Interviewer: The target is the molybdopterin synthase sulfur carrier subunit from Actinomyces, or possibly one domain of it: MIALTLRYFAGAAEAAGRQEERLEVPAGTAVAALREQLAGRSTQMATTISICSLLVNSRSVPADSLQPLSEGDAVDILPPFAGG

The starting binder is a nanobody, numbered sequentially like the target: EVQLLESGGGLVQPGGSLRLSCAASGRSVNFILMAWFRQAPGKERELVSEIYIGGYIYYADSVKGRFTISRDNSKNTLYLQMNSLKPEDTAVYYCNAKSLRGGRLYEYWGQGTLVTVSS

The two are predicted to dock like this:
Amino acid sequence: MIALTLRYFAGAAEAAGRQEERLEVPAGTAVAALREQLAGRSTQMATTISICSLLVNSRSVPADSLQPLSEGDAVDILPPFAGG
Amino acid sequence: EVQLLESGGGLVQPGGSLRLSCAASGRSVNFILMAWFRQAPGKERELVSEIYIGGYIYYADSVKGRFTISRDNSKNTLYLQMNSLKPEDTAVYYCNAKSLRGGRLYEYWGQGTLVTVSS
Repeated sequence: MIALTLRYFAGAAEAAGRQEERLEVPAGTAVAALREQLAGRSTQMATTISICSLLVNSRSVPADSLQPLSEGDAVDILPPFAGG
Repeated sequence: EVQLLESGGGLVQPGGSLRLSCAASGRSVNFILMAWFRQAPGKERELVSEIYIGGYIYYADSVKGRFTISRDNSKNTLYLQMNSLKPEDTAVYYCNAKSLRGGRLYEYWGQGTLVTVSS
């Protein structure tokens, strides 16, 4: 198992019920698998995750990335934003 | 580079009000998110409120209905109006901002301003 810190922003935090959480996942888990795990929590999470960007250690990662996450990674879940 | 400077903290009696300001200076940056955090002695820093570039606003349950976050885009300034203050609101309040550029999330913190609610 590896430990991740997930941070949820704006409406993503509302869907998750938390602004931040520590989550343990099997070693070798990729961003795509993490997205599926989070989406499986509820219908609201599934809907929200489908439109969110995920950043690993503050950098964008493709939604279908197969590169594994590492111990201590920070994952940011950002909903889309309107131009300002 | 980018600097955030909080002001407006001080000593106030329970039930009183304070207005915090956070001015951004330095390099011109579009923030997608600005927020207020607070940290009481011996406790972890906690999110108080945030305002997102699209207008979404979040308040922690402990401050909902008493605090109002706002942003003046013309002055690039973040505010927190704190009403009906309680002793448990005593903390150092930090301004936080995030920008997204080139697929990277940049985060900025102020130095904090102390709010003490005590009789």

Designer: All the structures here are computed, so every effect on binding is a prediction rather than a measurement.

Interviewer: In the binder's CDR2, Ile53 rests against target Phe81 and Gly84, while Tyr56 touches target Ala10 and hydrogen-bonds to Glu14. Is I53L+Y56K an upgrade?

Designer: No, a predicted downgrade, with no reliable bound arrangement. Lysine might seem to suit Glu14, but it gives up the ring against Ala10. Either mutation could be responsible, and the starting design remains the reference.

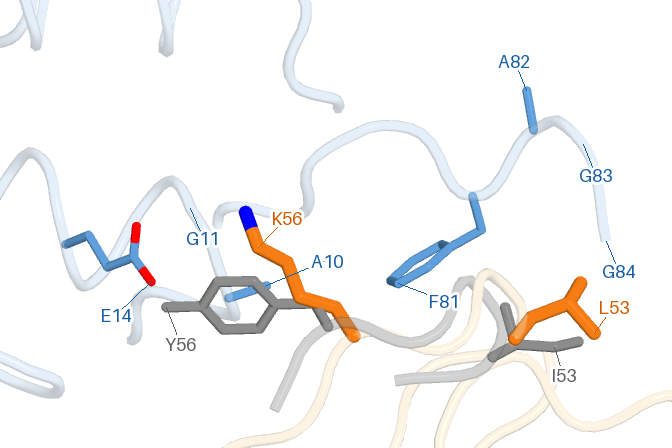
I53L+Y56K near target Ala10, Glu14, Phe81 and Gly84, with old side chains gray, new ones orange and target residues blue. Throughout, dashed lines are the polar contacts of just the one model drawn; the text counts only contacts that most of the models share.

Interviewer: In CDR3, Arg104 sits near the target's like-charged Arg59. Binder Leu105 contacts target Leu55 and Ser58, with a backbone hydrogen bond to the latter. Is it true that R104N+L105K would leave binding unaffected?

Designer: No, predicted binding drops, and the placement is uncertain. Putting a charge beside target Leu55 may cost more than relieving the repulsion gains.

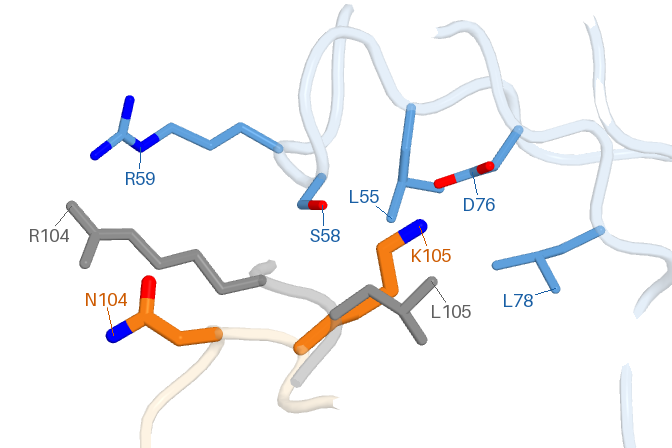
R104N+L105K laid onto the reference pose, near target Leu55, Ser58 and Arg59.

Interviewer: Binder Gly103 forms backbone hydrogen bonds with target Ser60, and binder Ile53 still meets target Phe81 and Gly84. Suppose I53L+G103S were introduced. What would happen?

Designer: Binding is expected to weaken, with no convincing docking. Glycine may permit a backbone shape that serine disfavors, but I53L appears in both this setback and an earlier one, so the cause is open.

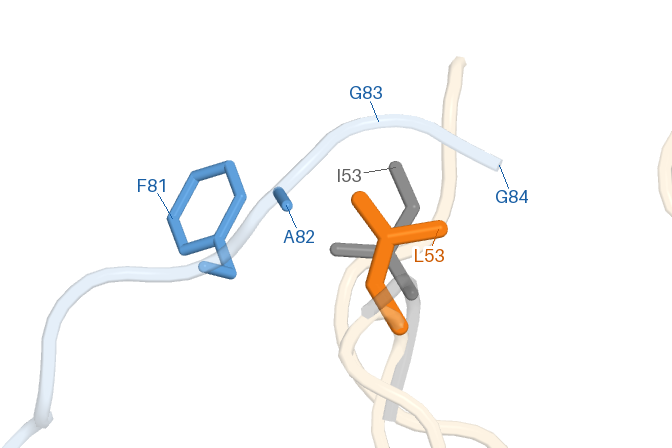
I53L beside target Phe81, Ala82, Gly83 and Gly84.

Interviewer: Leu100, in CDR3, only grazes target Leu55, and binder Arg104 remains near target Arg59. Is L100F+R104Y an upgrade?

Designer: Yes, a large predicted upgrade, and it becomes the reference. Phe100 now packs against target Leu55, and Tyr104 lies along target Ser58 and Arg59. Binder Ile32 also gains target Leu78, while binder Tyr52 loses target Phe81. The larger ring plausibly fills a gap, and tyrosine replaces repulsion with a flat surface for arginine to lean on. Their shares of the gain can't be separated.

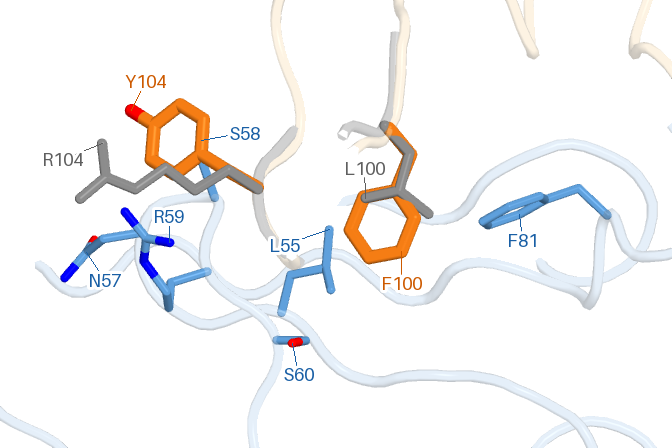
L100F+R104Y beside target Leu55, Ser58, Arg59 and Phe81.

Interviewer: Ile32, in CDR1, now touches target Leu78 and Phe81, with binder Tyr104 against target Ser58 and Arg59. Would I32S+Y104F leave binding unaffected?

Designer: No, predicted binding falls sharply, and no dependable pose emerges. Small, polar serine probably covers those hydrophobic residues poorly, though losing the tyrosine hydroxyl could also matter.

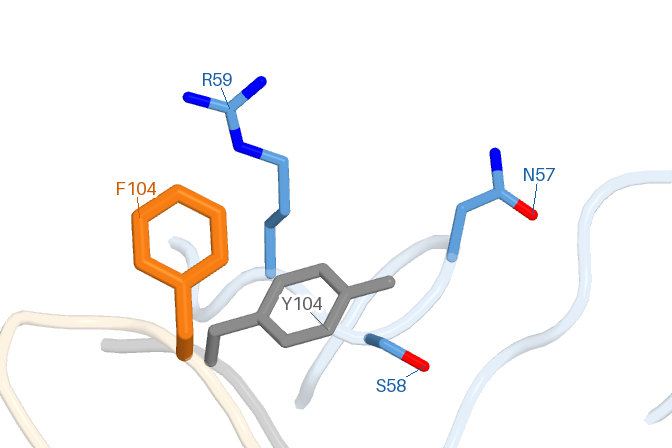
Y104F beside target Asn57, Ser58 and Arg59.

Interviewer: Suppose Y56R+Y104F were introduced, changing the binder's rings against target Ala10 and against target Ser58 and Arg59. What then?

Designer: Binding would probably weaken greatly, and the modelled placement is unreliable. As with lysine, a flexible positive side chain at 56 may be a poor substitute for a ring, despite target Glu14 nearby. Y104F again confounds that reading.

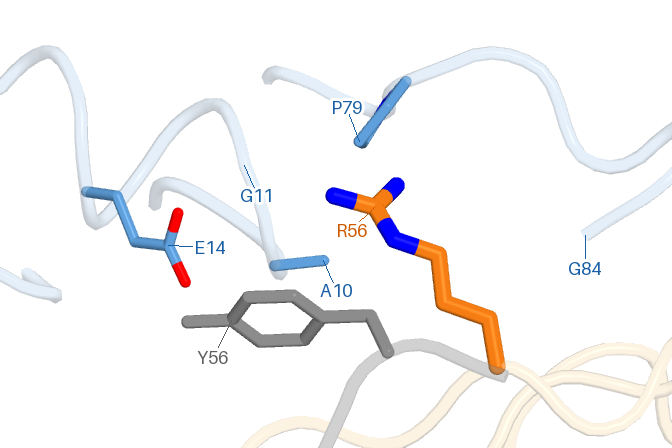
Y56R near target Ala10, Gly11 and Glu14.

Interviewer: Tyr58, in CDR2, leans on target Gln19, and binder Tyr104 on target Ser58 and Arg59. Is Y58N+Y104R an upgrade?

Designer: No, a steep predicted downgrade, without a trustworthy pose. Restoring arginine presumably revives the repulsion from target Arg59, while asparagine offers Gln19 less surface.

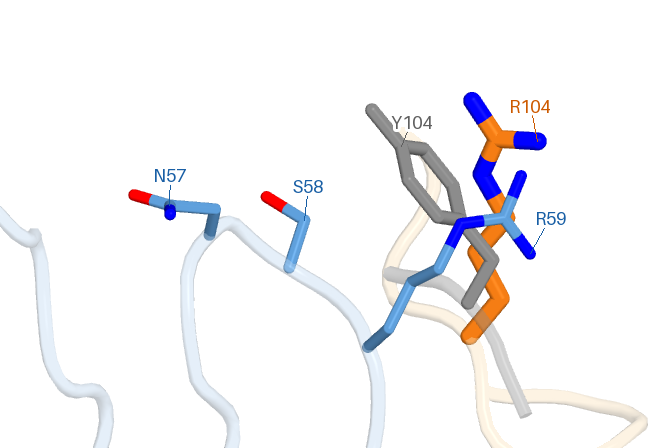
Y104R beside target Asn57, Ser58 and Arg59.

Interviewer: Binder Phe100 covers target Leu55, and binder Tyr104 keeps its place on target Ser58 and Arg59. Is it true that F100L+Y104F would leave binding unaffected?

Designer: No, the prediction is a large drop, with the docking unresolved. Leucine hardly reached Leu55 before, so the gap may reopen. But every variant carrying Y104F so far has fared badly, which also casts suspicion on the missing hydroxyl.

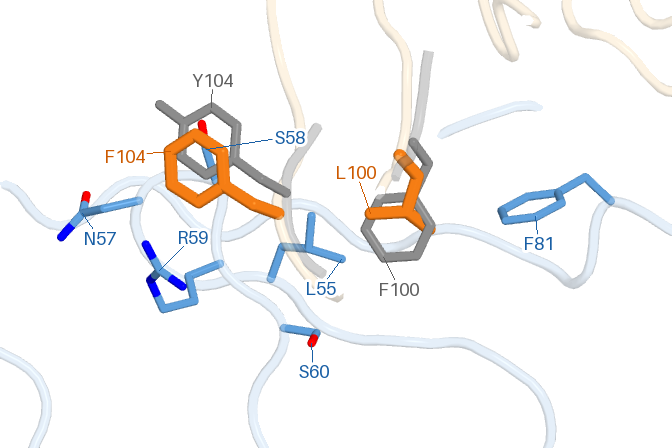
F100L+Y104F near target Leu55, Ser58, Arg59 and Phe81.

Interviewer: Binder Ile53 contacts target Phe81, and binder Tyr56 contacts target Ala10. What would happen with I53P+Y56I?

Designer: Predicted binding weakens severely, and no clear arrangement appears. Proline may distort CDR2, and isoleucine lacks tyrosine's reach and hydroxyl. Either could disturb the fit.

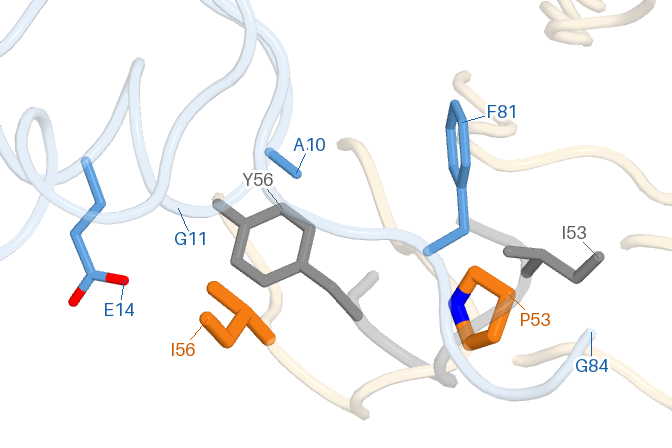
I53P+Y56I near target Ala10, Glu14 and Phe81.

Interviewer: Binder Tyr52 touches target Ala10. Binder Leu105 sits among target Phe9, Leu55 and Ser58, keeping its backbone bond to Ser58. Is Y52L+L105Y an upgrade?

Designer: No, a major predicted downgrade, with no credible pose. Tyrosine may be too bulky for the space at 105, and leucine may leave a hollow at 52.

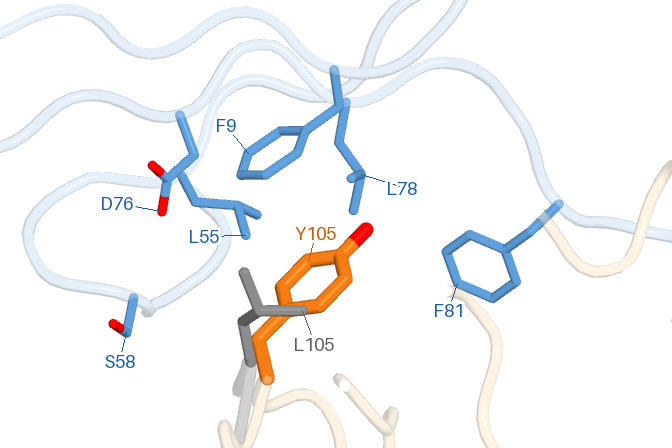
L105Y laid onto the reference pose, near target Phe9, Leu55, Ser58 and Leu78.

Interviewer: Lys98, in CDR3, lies against target Phe9. Would K98L leave binding unaffected?

Designer: No, predicted binding rises, making this the new reference. Leucine keeps the Phe9 contact, probably sparing the cost of partly burying a charge. Elsewhere in the binder, framework Leu47 gains target Gln19, Glu50 hydrogen-bonds to the backbone of target Ala10, and Tyr52 reaches target Pro79. Here a single mutation accounts for the gain.

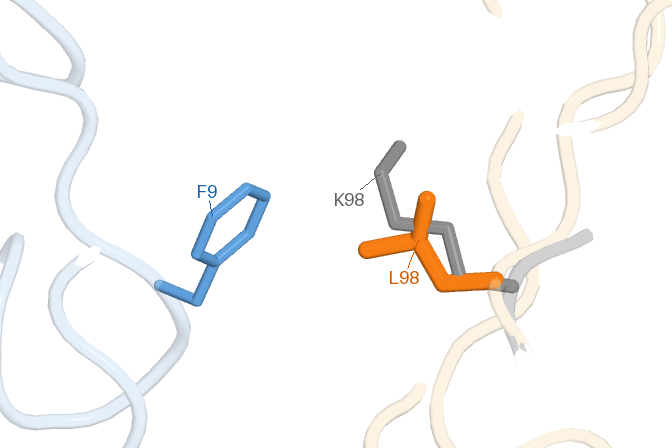
K98L beside target Phe9.

Interviewer: Suppose L98I were introduced at that same binder position against target Phe9. What would happen?

Designer: Binding is predicted to weaken greatly, so Leu98 stays. Isoleucine still touches Phe9, while binder Ile32 loses target Leu78. Those contacts hardly explain so large a drop. Branching closer to the backbone may spoil the fit, which suggests that hydrophobicity alone is insufficient here.

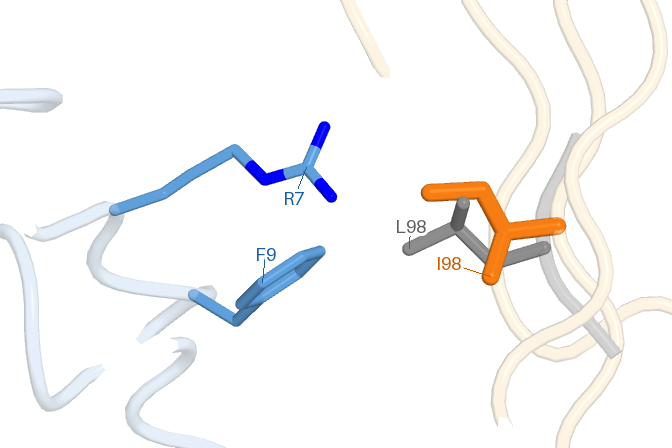
L98I near target Arg7 and Phe9.

Interviewer: Leu33, in CDR1, also touches target Phe9. Binder Tyr52 contacts target Ala10 and Pro79 and hydrogen-bonds to the Pro79 backbone. Is L33E+Y52L an upgrade?

Designer: No, a large predicted downgrade, and the placement becomes doubtful. Glutamate brings a negative charge to an aromatic surface, and leucine cannot supply tyrosine's side-chain hydrogen bond. Both are plausible causes.

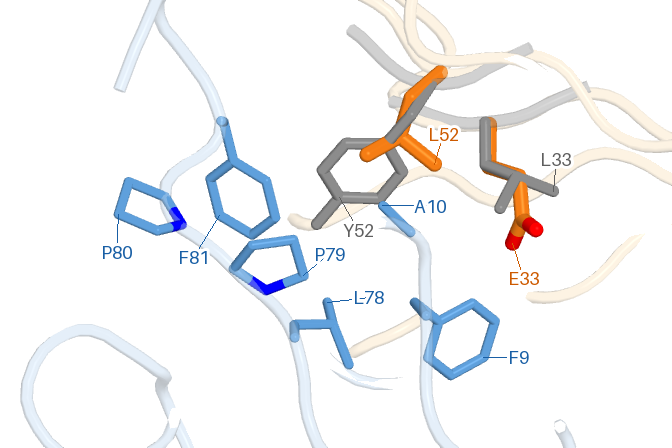
L33E+Y52L near target Phe9, Ala10, Pro79 and Phe81.

Interviewer: With binder Leu33 on target Phe9 and binder Ile53 on target Phe81, is it true that L33Y+I53D would leave binding unaffected?

Designer: No, computed binding improves, and this becomes the reference. Tyr33 keeps the Phe9 contact, while Asp53 stays against Phe81 and adds a hydrogen bond to the backbone of target Ala82. The gain comes even though binder Ile32 loses target Leu78 and binder Glu50 loses its bond to target Ala10. Aromatic packing and the new polar anchor may both help, but neither is tested alone.

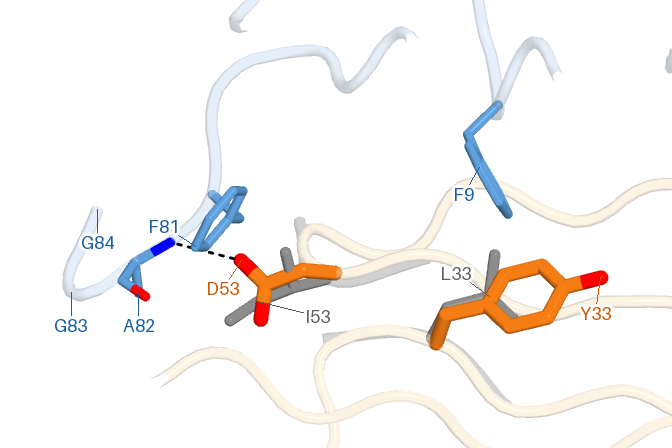
L33Y+I53D beside target Phe9, Phe81 and Ala82.

Interviewer: Binder Tyr104 meets target Ser58 and Arg59. Binder Leu105 now contacts target Leu55, Ser58, Asp76 and Leu78, with its backbone bond to Ser58 intact. Suppose Y104F+L105I were introduced?

Designer: Binding would likely weaken a great deal, although the modelled contacts change little. Phe104 keeps its partners, Ile105 loses only target Asp76, and binder Tyr52 gains target Leu78. The hydroxyl or leucine's exact shape may matter, but the contacts don't account for the size of the loss.

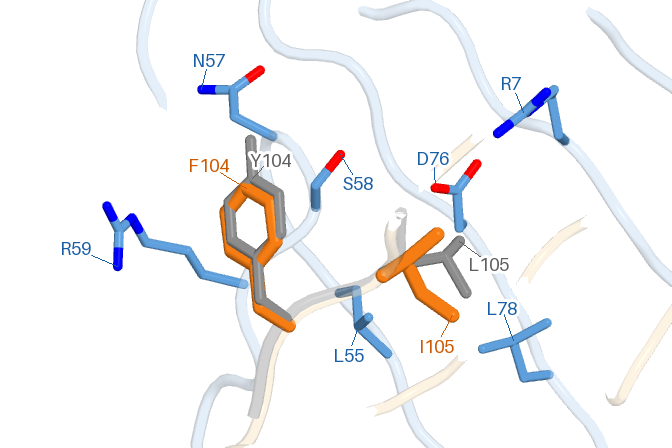
Y104F+L105I near target Leu55, Ser58, Arg59, Asp76 and Leu78.

Interviewer: In CDR1, Ile32 touches target Phe81 and Tyr33 touches target Phe9. Is I32L+Y33R an upgrade?

Designer: No, a severe predicted downgrade. Both new residues keep those partners, but the binder shifts. Its Tyr52 loses both packing and hydrogen bonding with target Pro79, and its Asp53 no longer rests on target Phe81. The altered shape at 32 or the charge at 33 may push CDR2 out of position.

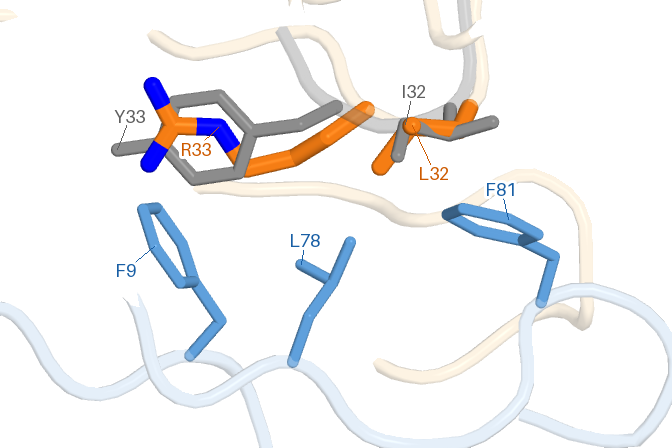
I32L+Y33R near target Phe9, Leu78 and Phe81.

Interviewer: Binder Leu98 rests on target Phe9, and binder Gly103 bonds to target Ser60, backbone to backbone. Would L98Q+G103T leave binding unaffected?

Designer: No, predicted binding drops steeply, with no well-defined pose. Glutamine returns polarity to the Phe9 contact, and threonine may strain a backbone suited to glycine. The reference stands.

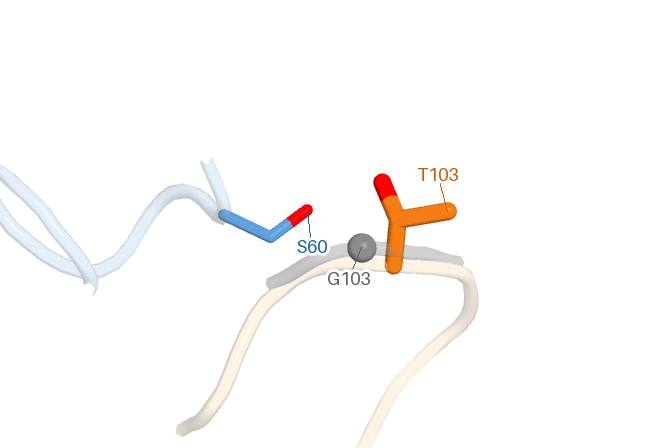
G103T laid onto the reference pose, beside target Ser60.

Interviewer: Which design comes out best overall?

Designer: The one carrying L33Y+I53D+K98L+L100F+R104Y. Its modelled interface is confident, and its predicted binding is far better than the starting design's: EVQLLESGGGLVQPGGSLRLSCAASGRSVNFIYMAWFRQAPGKERELVSEIYDGGYIYYADSVKGRFTISRDNSKNTLYLQMNSLKPEDTAVYYCNALSFRGGYLYEYWGQGTLVTVSS

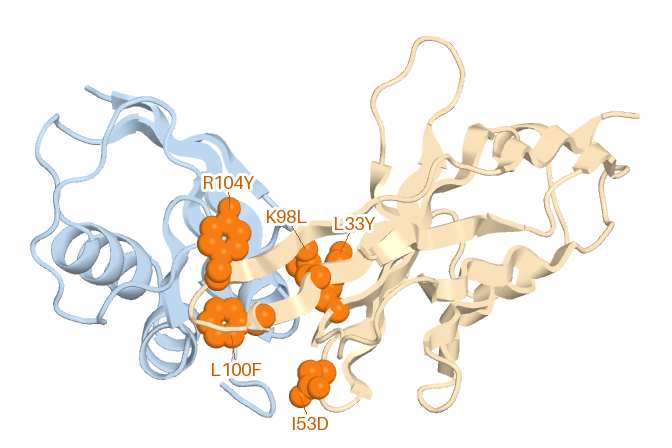
The final complex, with the target pale blue, the binder pale orange and side chains that differ from the start as orange spheres.

Interviewer: What does this target want from a binder?

Designer: The predictions favor closely fitted, uncharged cover for its hydrophobic residues. Target Phe9 takes binder Tyr33, Tyr52 and Leu98, target Phe81 takes binder Ile32 and Phe100, and target Leu55 takes binder Phe100 and Leu105. Leucine at 98 has the clearest support, beating both lysine and isoleucine in direct comparisons.

Around that core, they favor hydrogen bonds to the target's backbone: binder Tyr52 to Pro79, Asp53 to Ala82, Gly103 to Ser60 and Leu105 to Ser58. They also favor tyrosine at 56 against target Ala10 and Glu14, and at 104 along target Arg59. Binder Leu47 on target Gln19 and a salt bridge from binder Glu107 to target Arg7 add to the modelled interface, though neither position is varied.

They disfavor charge against target Phe9 or Leu55, arginine facing target Arg59, and replacing binder Gly103 or the interface tyrosines. Most of that evidence comes from paired mutations, so individual blame is tentative. Even conservative swaps, such as leucine to isoleucine or tyrosine to phenylalanine, deserve caution here.